Biochemist: Which surface does the binder cover? Our target is a bacterial carboxypeptidase regulatory-like domain-containing protein, possibly just one domain of it, and we start from a 66-residue minibinder.

Target: MIKKLVFFSFAFIFLACNSNNDDDGTNCTDQFVYGLSITVRDAVTEQIISENITLTATDGNYSEALMTFSGSTNFIGAGEREGTYTIQVLADGYESFTSDEIVVNADECHVITEERTFQLQPL

Starting binder: DSYEKLLVSNAELEEAISIIKRYSPDFELEEKEDGIILAYPKNDPYNYFIIKKEGKKYSAFAKKLN

In silico complex, binder last:
């Protein structure tokens, strides 16, 4: 009884790299991106402040009240909006705070989120 | 009394509408005279939004009745 073993060599050519011919820079998502994401803390206790507090982002004459989503404590805004922002923070029982300038830029698709944490001094 | 909260000022119309969607994702717009647009949340008869044209730019407010 004669065993003939025929080995077929086959090359698996993974064409996953050919999907990169679609420039990722041209495949923008429909996601809505916020340019500002701000966390505010008590400078002494380090606890997050999310109640009785107002954040206002200003870019020249433009002004926007930042908000949280339900179940979240960070304040968001500048949705798909480039700009140079300063943020005023007013909270009951705290010194007022004004940020340095925060520049929000975009790539070809969306703004790039600028994250900051601010510390408020108790009165 | 009703209250009125300023949401945005000196914005493009699209920016004002986008900001309102963060507060209420489902609403109907009603265009009024003098550059005023009202936005009515579909499931909230006690709150609405006002978009005001101020020159070339817009402001938006949240209002609560009662």
């Amino acid at each position: 009884m004669i065993k003939k073993l025929v080995f077929f060599s086959f090359a698996f050519i993974f064409l996953a790299c050919n999907s990169n011919n679609d420039d990722d820079g041209t495949n923008c998502t429909d996601q809505f991106v916020y340019g500002l994401s701000i966390t505010v803390r008590d400078a002494v206790t380090e606890q997050i402040i999310s109640e009785n507090i107002t954040l206002t982002a200003t870019d020249g004459n433009y002004s926007e009240a930042l908000m949280t989503f339900s179940g979240s404590t960070n304040f968001i805004g500048a949705g798909e909006r480039e700009g140079t922002y300063t943020i005023q923070v007013l909270a009951d029982g705290y010194e007022s705070f004004t940020s340095d300038e925060i520049v929000v830029n975009a790539d070809e698709c969306h703004v790039i989120t600028e994250e900051r944490t601010f510390q408020l001094q108790p009165l | 009394d009703s209250y009125e909260k300023l949401l945005v000022s000196n914005a493009e119309l699209e920016e004002a509408i986008s900001i309102i969607k963060r507060y209420s994702p489902d609403f109907e717009l009603e265009e009024k005279e003098d550059g005023i647009i009202l936005a009515y949340p579909k499931n909230d008869p006690y709150n609405y939004f006002i978009i005001k044209k101020e020159g070339k730019k817009y402001s938006a407010f949240a209002k609560k009745l009662n």

Structural biologist: It covers the target strand from Tyr62 to Ala65 and nearby loop residues, including Tyr34, Asn61, Met67, Phe69 and Arg81. The binder's first strand pairs with that strand through backbone hydrogen bonds, and its first helix lies alongside. Every structure and outcome here is computed, with no experimental check.

Biochemist: The starting sequence is our working design. Is predicted binding enhanced by Ala11→Tyr with Ser18→Asp?

Structural biologist: No, greatly diminished, and the candidate has no reliable placement. Ala11, in the binder's first strand, rests against target Tyr62, while Ser18, in the helix, grazes target Phe32. A bulky ring may crowd the first site, or a charge may suit the second poorly; the pair cannot tell us which.

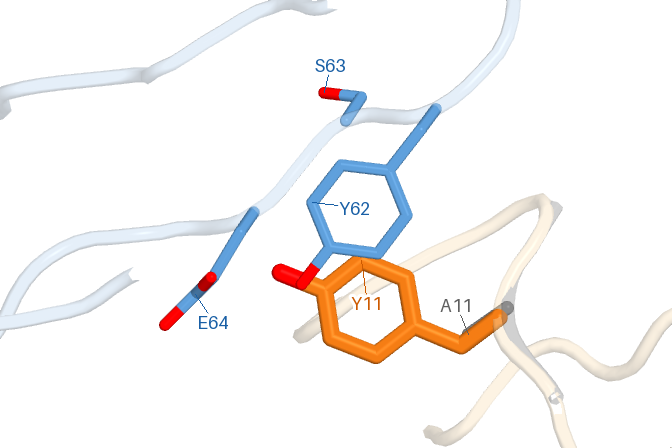
Ala11→Tyr overlaid on the earlier pose near target Tyr62, Ser63 and Glu64, with the old side chain gray, the new one orange and target residues blue. These views use one predicted model apiece and draw its polar contacts as dashes; some don't hold up in repeat predictions, and the text doesn't count them.

Biochemist: If we introduce Arg22→Lys, should we expect the binder to improve?

Structural biologist: No, expect a decline. From the helix, Arg22 lies against target Tyr34, Met67 and Phe69 and forms a salt bridge with target Glu64. With lysine, the pose becomes uncertain. Positive charge alone seems insufficient, perhaps because lysine offers those neighbours less surface than arginine does.

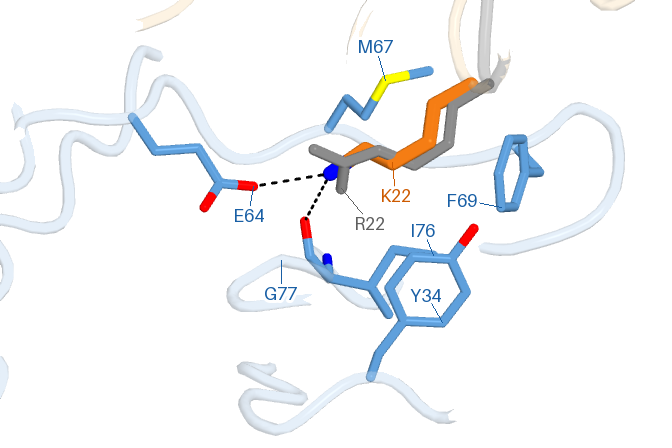
Arg22→Lys with target Tyr34, Glu64, Met67 and Phe69.

Biochemist: Where does Ser9→Thr with Ile19→Glu land relative to the working design?

Structural biologist: Far below it in the predictions, with no dependable pose. Ser9 pairs its backbone with target Ser63, which threonine should also manage. Ile19, in the helix, leans on target Glu64, so glutamate would bring like charges together. I suspect that repulsion, though neither substitution is isolated.

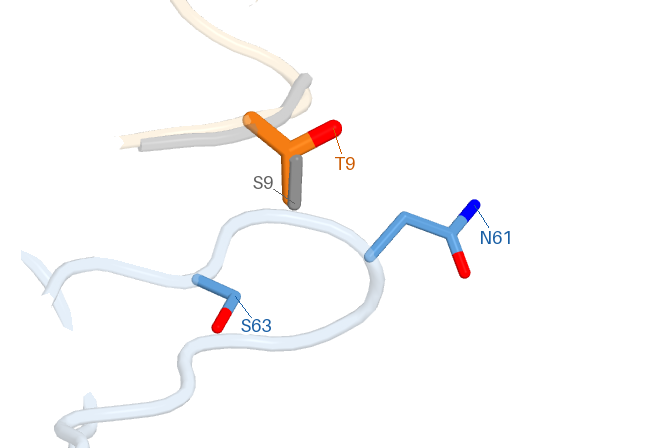
Ser9→Thr overlaid on the earlier pose beside target Asn61 and Ser63.

Biochemist: Do Ser18→Arg and Lys42→Tyr enhance predicted binding?

Structural biologist: No, it is essentially unaltered. The longer Arg18 settles against target Phe32, which serine only brushes, while loop position 42 has no lasting target contact with either residue. The added contact brings no evident gain, so we keep the working design.

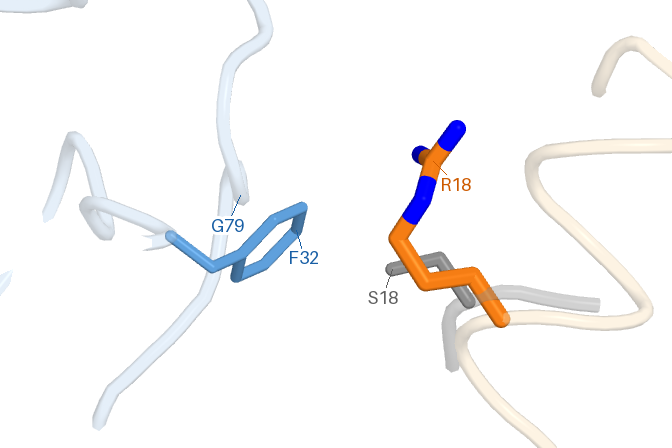
Ser18→Arg with target Phe32 and Gly79.

Biochemist: Should we expect an improvement from Ala11→Glu alone?

Structural biologist: No, expect a large decline. The small methyl group against target Tyr62 gives way to a longer, charged side chain, and no convincing pose remains. Since this is a single substitution, position 11 itself is sensitive, plausibly because there is little room beside the ring.

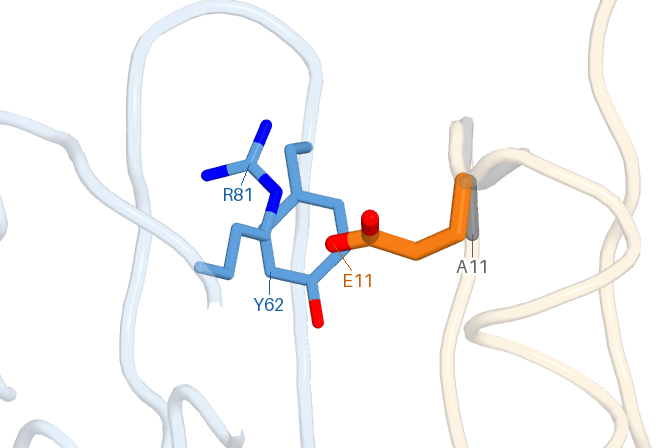
Ala11→Glu overlaid on the earlier pose near target Tyr62 and Arg81.

Biochemist: Where does Glu14→Arg land?

Structural biologist: Above the working design in the predictions, so we carry it forward. Neither residue at this helix position keeps a contact with the target, so contacts do not explain the gain. The target is acidic overall, and reversing a negative charge might help at a distance.

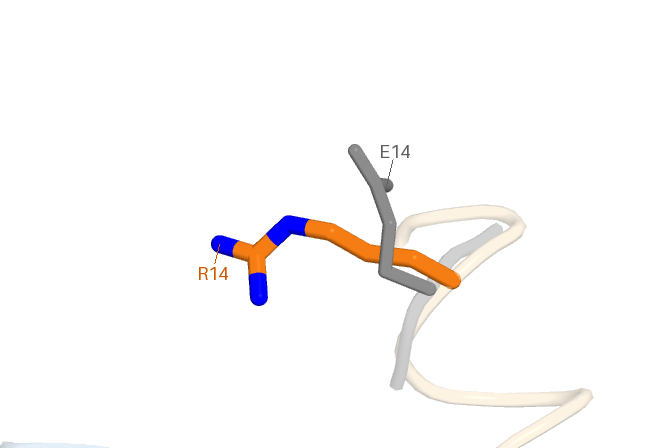
Glu14→Arg, with no target residue near enough to draw.

Biochemist: With Arg14 in place, is predicted binding enhanced by Ala11→Val and Tyr23→Arg?

Structural biologist: No, sharply diminished, and the binder cannot be placed with confidence. Valine adds branched bulk where Ala11 meets target Tyr62. Arginine replaces the helix's Tyr23, whose ring lies against target Met67. Either could hurt, though the result fits the idea of a cramped position 11.

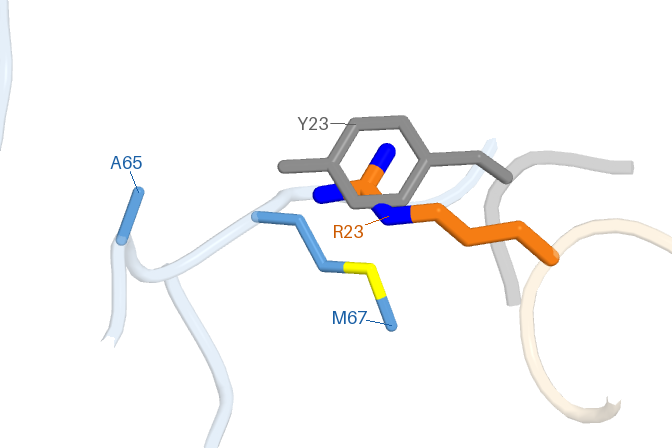
Tyr23→Arg with target Ala65 and Met67.

Biochemist: If we pair Tyr23→Arg with Leu7→Tyr instead, should the binder improve?

Structural biologist: No, expect a steep decline. Tyr7 retains the first strand's backbone hydrogen bond to target Ala65, Arg23 still touches target Met67, and binder Glu15 gains packing against target Arg81. Those contacts do not account for the drop. Arginine may be a poor partner for methionine here, but both candidates carrying it contain another substitution.

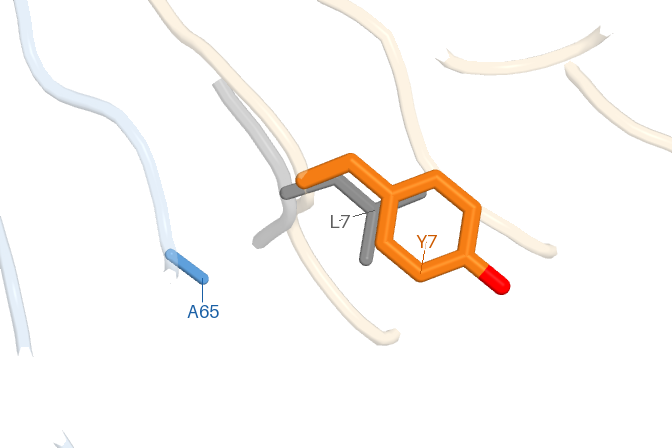
Leu7→Tyr beside target Ala65.

Biochemist: How does Ile19→Lys with Arg22→Ile compare with the working design?

Structural biologist: It is predicted to fall far below, without a trustworthy pose. In the working design, Arg22 now touches target Phe32, Tyr34, Met67 and Phe69 and hydrogen-bonds to that tyrosine. Short, branched isoleucine may not reach across this patch. Lys19 could in principle attract target Glu64, but it replaces the nonpolar side chain resting there.

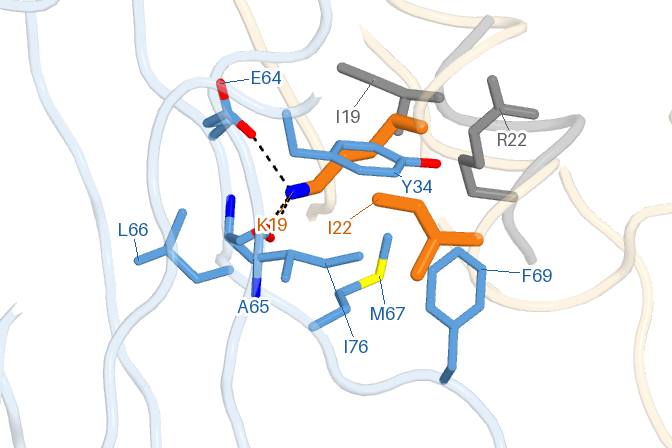
Arg22→Ile and Ile19→Lys with target residues including Tyr34, Glu64, Met67 and Phe69.

Biochemist: Does Lys32→Ile enhance predicted binding?

Structural biologist: No, it stays about the same. This position is in the binder's second strand and has no persistent target contact before or after, so the interface seems indifferent to it. Lys32 stays.

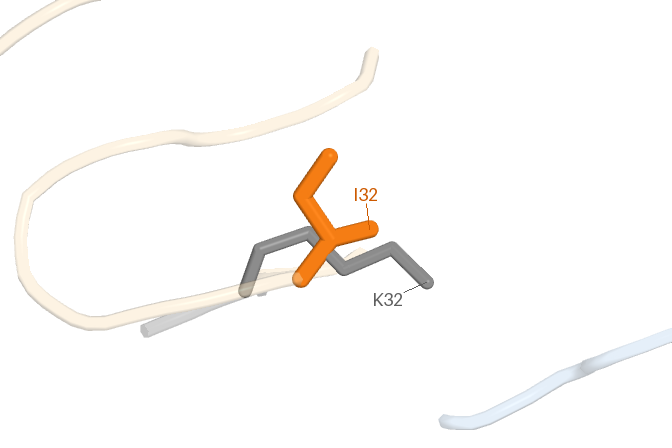
Lys32→Ile, with the old binder overlaid on the new pose and no target residue near enough to draw.

Biochemist: Should we expect an improvement from Arg22→Met with Asp26→Glu?

Structural biologist: Yes, a large improvement is expected, and both enter the working design. The pose shifts. Met22 keeps target Tyr34 and Met67 and reaches target Ile76, giving up arginine's hydrogen bond and its contacts with target Phe32 and Phe69. A long, flexible, uncharged chain plausibly suits this hydrophobic patch. Loop position 26 makes no stable contact either way, which points to methionine without proving it.

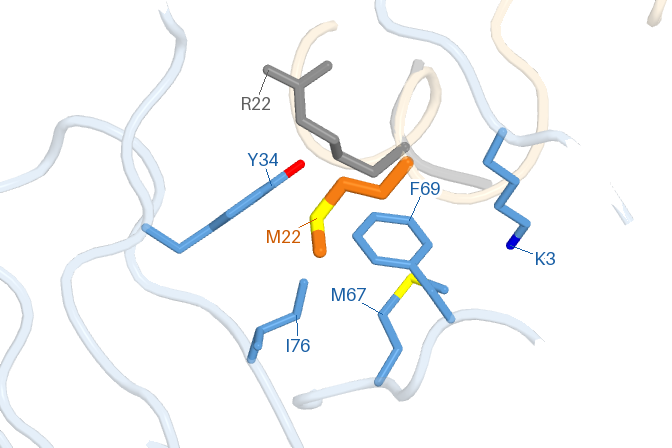
Arg22→Met with target Tyr34, Met67, Phe69 and Ile76, the old binder overlaid on the new pose.

Biochemist: Where do we land with Arg14→Glu and Met22→Arg?

Structural biologist: Far below the working design, as predicted by the models. Arg22 touches target Tyr34 and Met67 and bridges to target Glu64, but loses target Ile76. Position 14 still has no regular partner. Glu26 remains, so it evidently cannot sustain the gains without Arg14 and Met22, even with the salt bridge back.

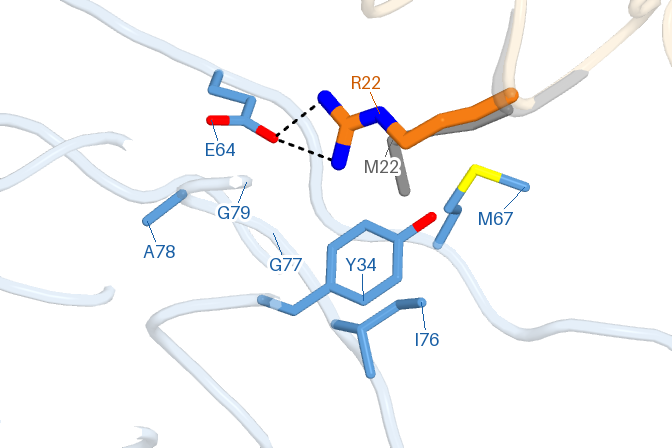
Met22→Arg with target Tyr34, Glu64, Met67 and Ile76.

Biochemist: Is predicted binding enhanced by Leu7→Asp with Leu29→Ala?

Structural biologist: No, greatly diminished, with no credible pose. Leu7 supplies the backbone bond to target Ala65, and aspartate tends to be poor in strands. Leu29, in the second strand, touches target Phe8, which alanine may not reach. Losing two leucines could also loosen the binder's fold.

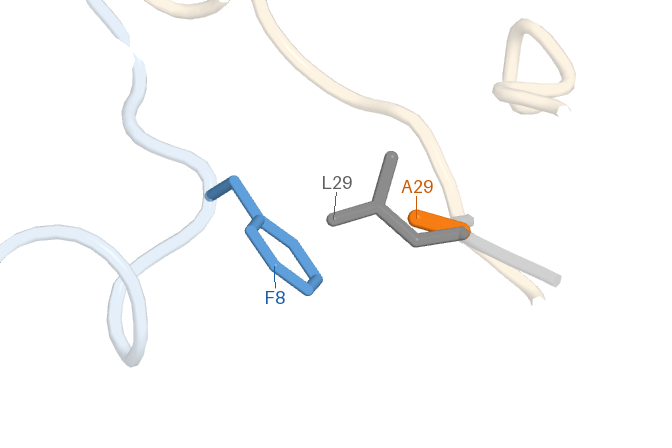
Leu29→Ala overlaid on the earlier pose beside target Phe8.

Biochemist: If we introduce Glu15→Asp and Tyr23→Val, should the binder improve?

Structural biologist: No, expect a decline. Asp15 preserves the helix's salt bridge to target Arg81, and Val23 still meets target Met67. The pose shifts, and binder Ser18 gains contact with target Phe32. With the partners retained, the cause is unclear; both replacements are shorter and less favorable in helices, which might matter.

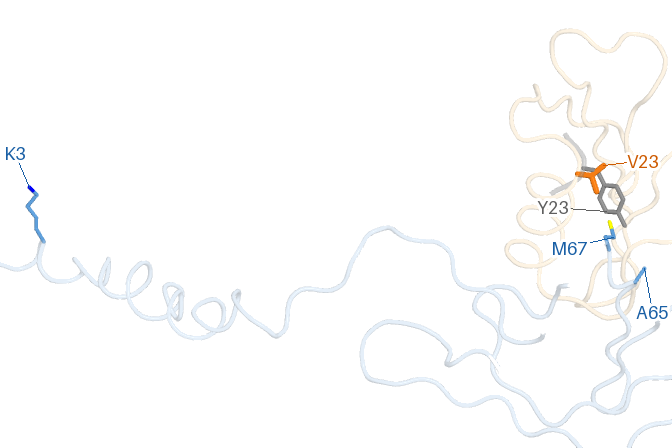
Tyr23→Val with target Lys3, Ala65 and Met67.

Biochemist: Where does Leu6→Phe with Met22→Arg land?

Structural biologist: On par in the predictions, so the working design stands. Leu6, in the first strand, only skims target Ala65, whereas phenylalanine covers target Ser63, Glu64 and Ala65. The pose shifts, and Arg22 again trades target Ile76 for the salt bridge to target Glu64. A gain at position 6 may be offsetting a loss at 22.

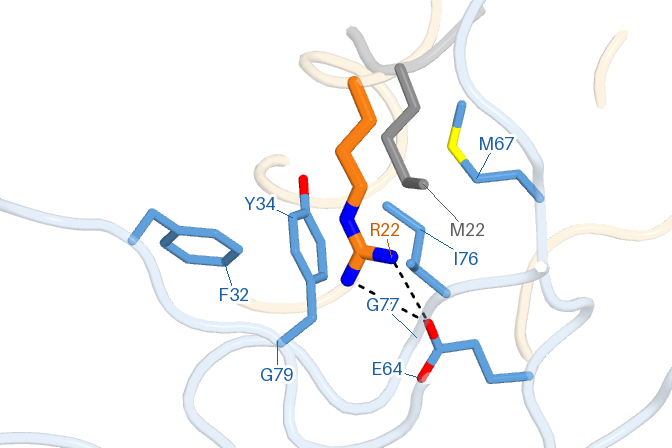
Met22→Arg with target residues including Phe32, Tyr34, Glu64, Met67 and Ile76.

Biochemist: Do Lys21→Leu and Glu26→Met enhance predicted binding?

Structural biologist: No, they diminish it. The helix's Lys21 has a glancing contact with target Phe8 that leucine does not keep, position 26 still has no steady partner, and the pose moves. Such small contact changes explain little, but extra hydrophobic surface presumably earns nothing without something to cover.

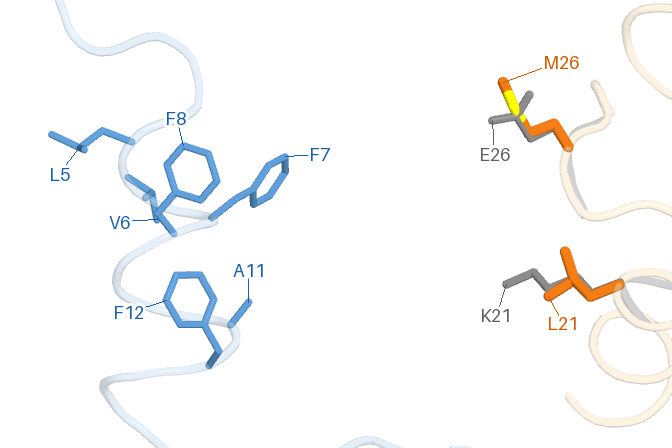
Lys21→Leu and Glu26→Met with target residues including Val6, Phe7 and Phe8.

Biochemist: Should we expect an improvement from Leu6→Phe with Ser9→Lys?

Structural biologist: Yes, improvement is expected, and we adopt both. Phe6 again spreads across target Ser63, Glu64 and Ala65, this time with Met22 retained. Lys9 keeps the backbone bond to target Ser63 and now packs against that residue too. Both seem to add side-chain coverage to the strand pairing, though their shares cannot be separated.

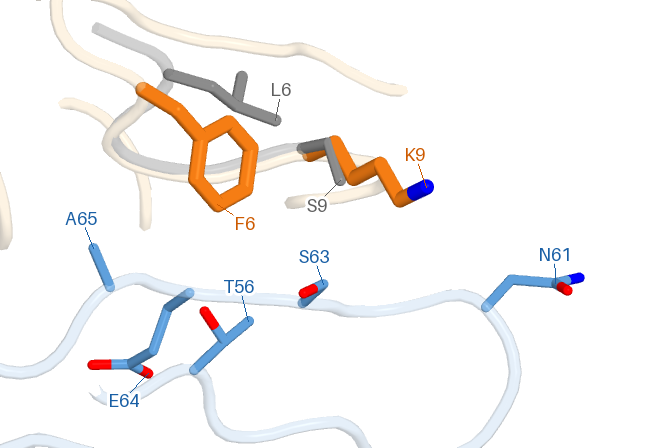
Ser9→Lys and Leu6→Phe with target Thr56, Asn61, Ser63, Glu64 and Ala65.

Biochemist: Where does Ile19→Leu with Lys42→Thr land against this working design?

Structural biologist: The prediction puts it below. Leu19 rests on target Glu64 as isoleucine does, and loop position 42 remains without a firm contact. However, binder Met22 loses a contact with target Phe69 that it has in the current design. The different branching at 19 may nudge the helix, although Thr42 could contribute.

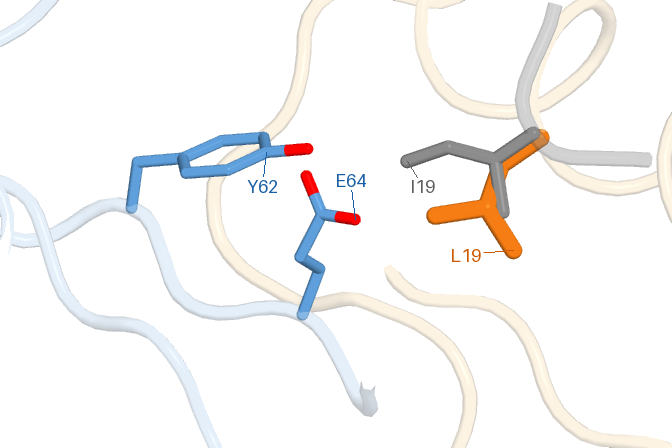
Ile19→Leu with target Tyr62 and Glu64.

Biochemist: Is predicted binding enhanced by Asn10→Gln with Leu29→Thr?

Structural biologist: No, greatly diminished, and the pose is no longer reliable. Asn10, in the first strand, lies against target Asn61 and hydrogen-bonds to its backbone; glutamine's extra carbon could spoil that geometry. Leu29 has no consistent target contact in this working design, but replacing it might disturb the binder's own packing.

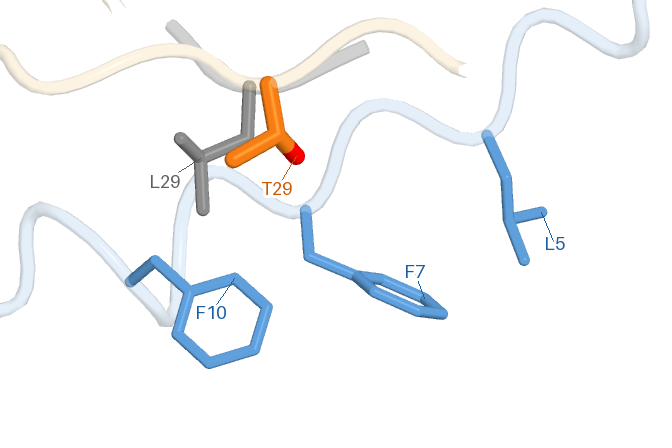
Leu29→Thr overlaid on the earlier pose near target Leu5, Phe7 and Phe10.

Biochemist: Which design comes out best overall?

Structural biologist: The one carrying Leu6→Phe, Ser9→Lys, Glu14→Arg, Arg22→Met and Asp26→Glu. It is predicted to be far better than the start, with a confidently modelled interface.

Final binder: DSYEKFLVKNAELREAISIIKMYSPEFELEEKEDGIILAYPKNDPYNYFIIKKEGKKYSAFAKKLN

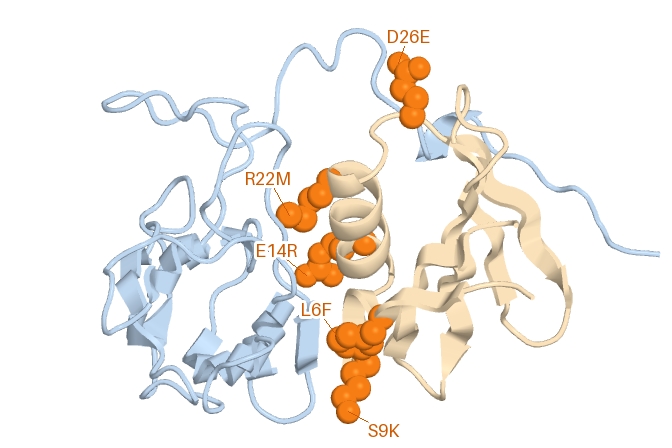
The final complex, with the target pale blue, the binder pale orange and side chains that differ from the start as orange spheres.

Biochemist: What does this target want from a binder?

Structural biologist: The predictions favor a strand paired with target Ser63 and Ala65 through the backbones of binder positions 9 and 7. Along it, they favor aromatic Phe6 and long Lys9 for coverage, nonpolar Leu7 and Val8, Asn10 against target Asn61, and small Ala11 against target Tyr62.

In the helix, they favor flexible, hydrophobic Met22 among target Tyr34, Met67, Phe69 and Ile76. Around it, keep Ile19 on target Glu64, aromatic Tyr23 on target Met67, and acidic Glu15 opposite target Arg81. Arg14 is favored despite having no direct partner.

They argue against larger residues at 11, charges at 19, lysine or isoleucine at 22, arginine or valine at 23, and replacing Leu7, Asn10 or Leu29. Most of those warnings come from paired substitutions, so they are less certain than the ones against Ala11→Glu and Arg22→Lys.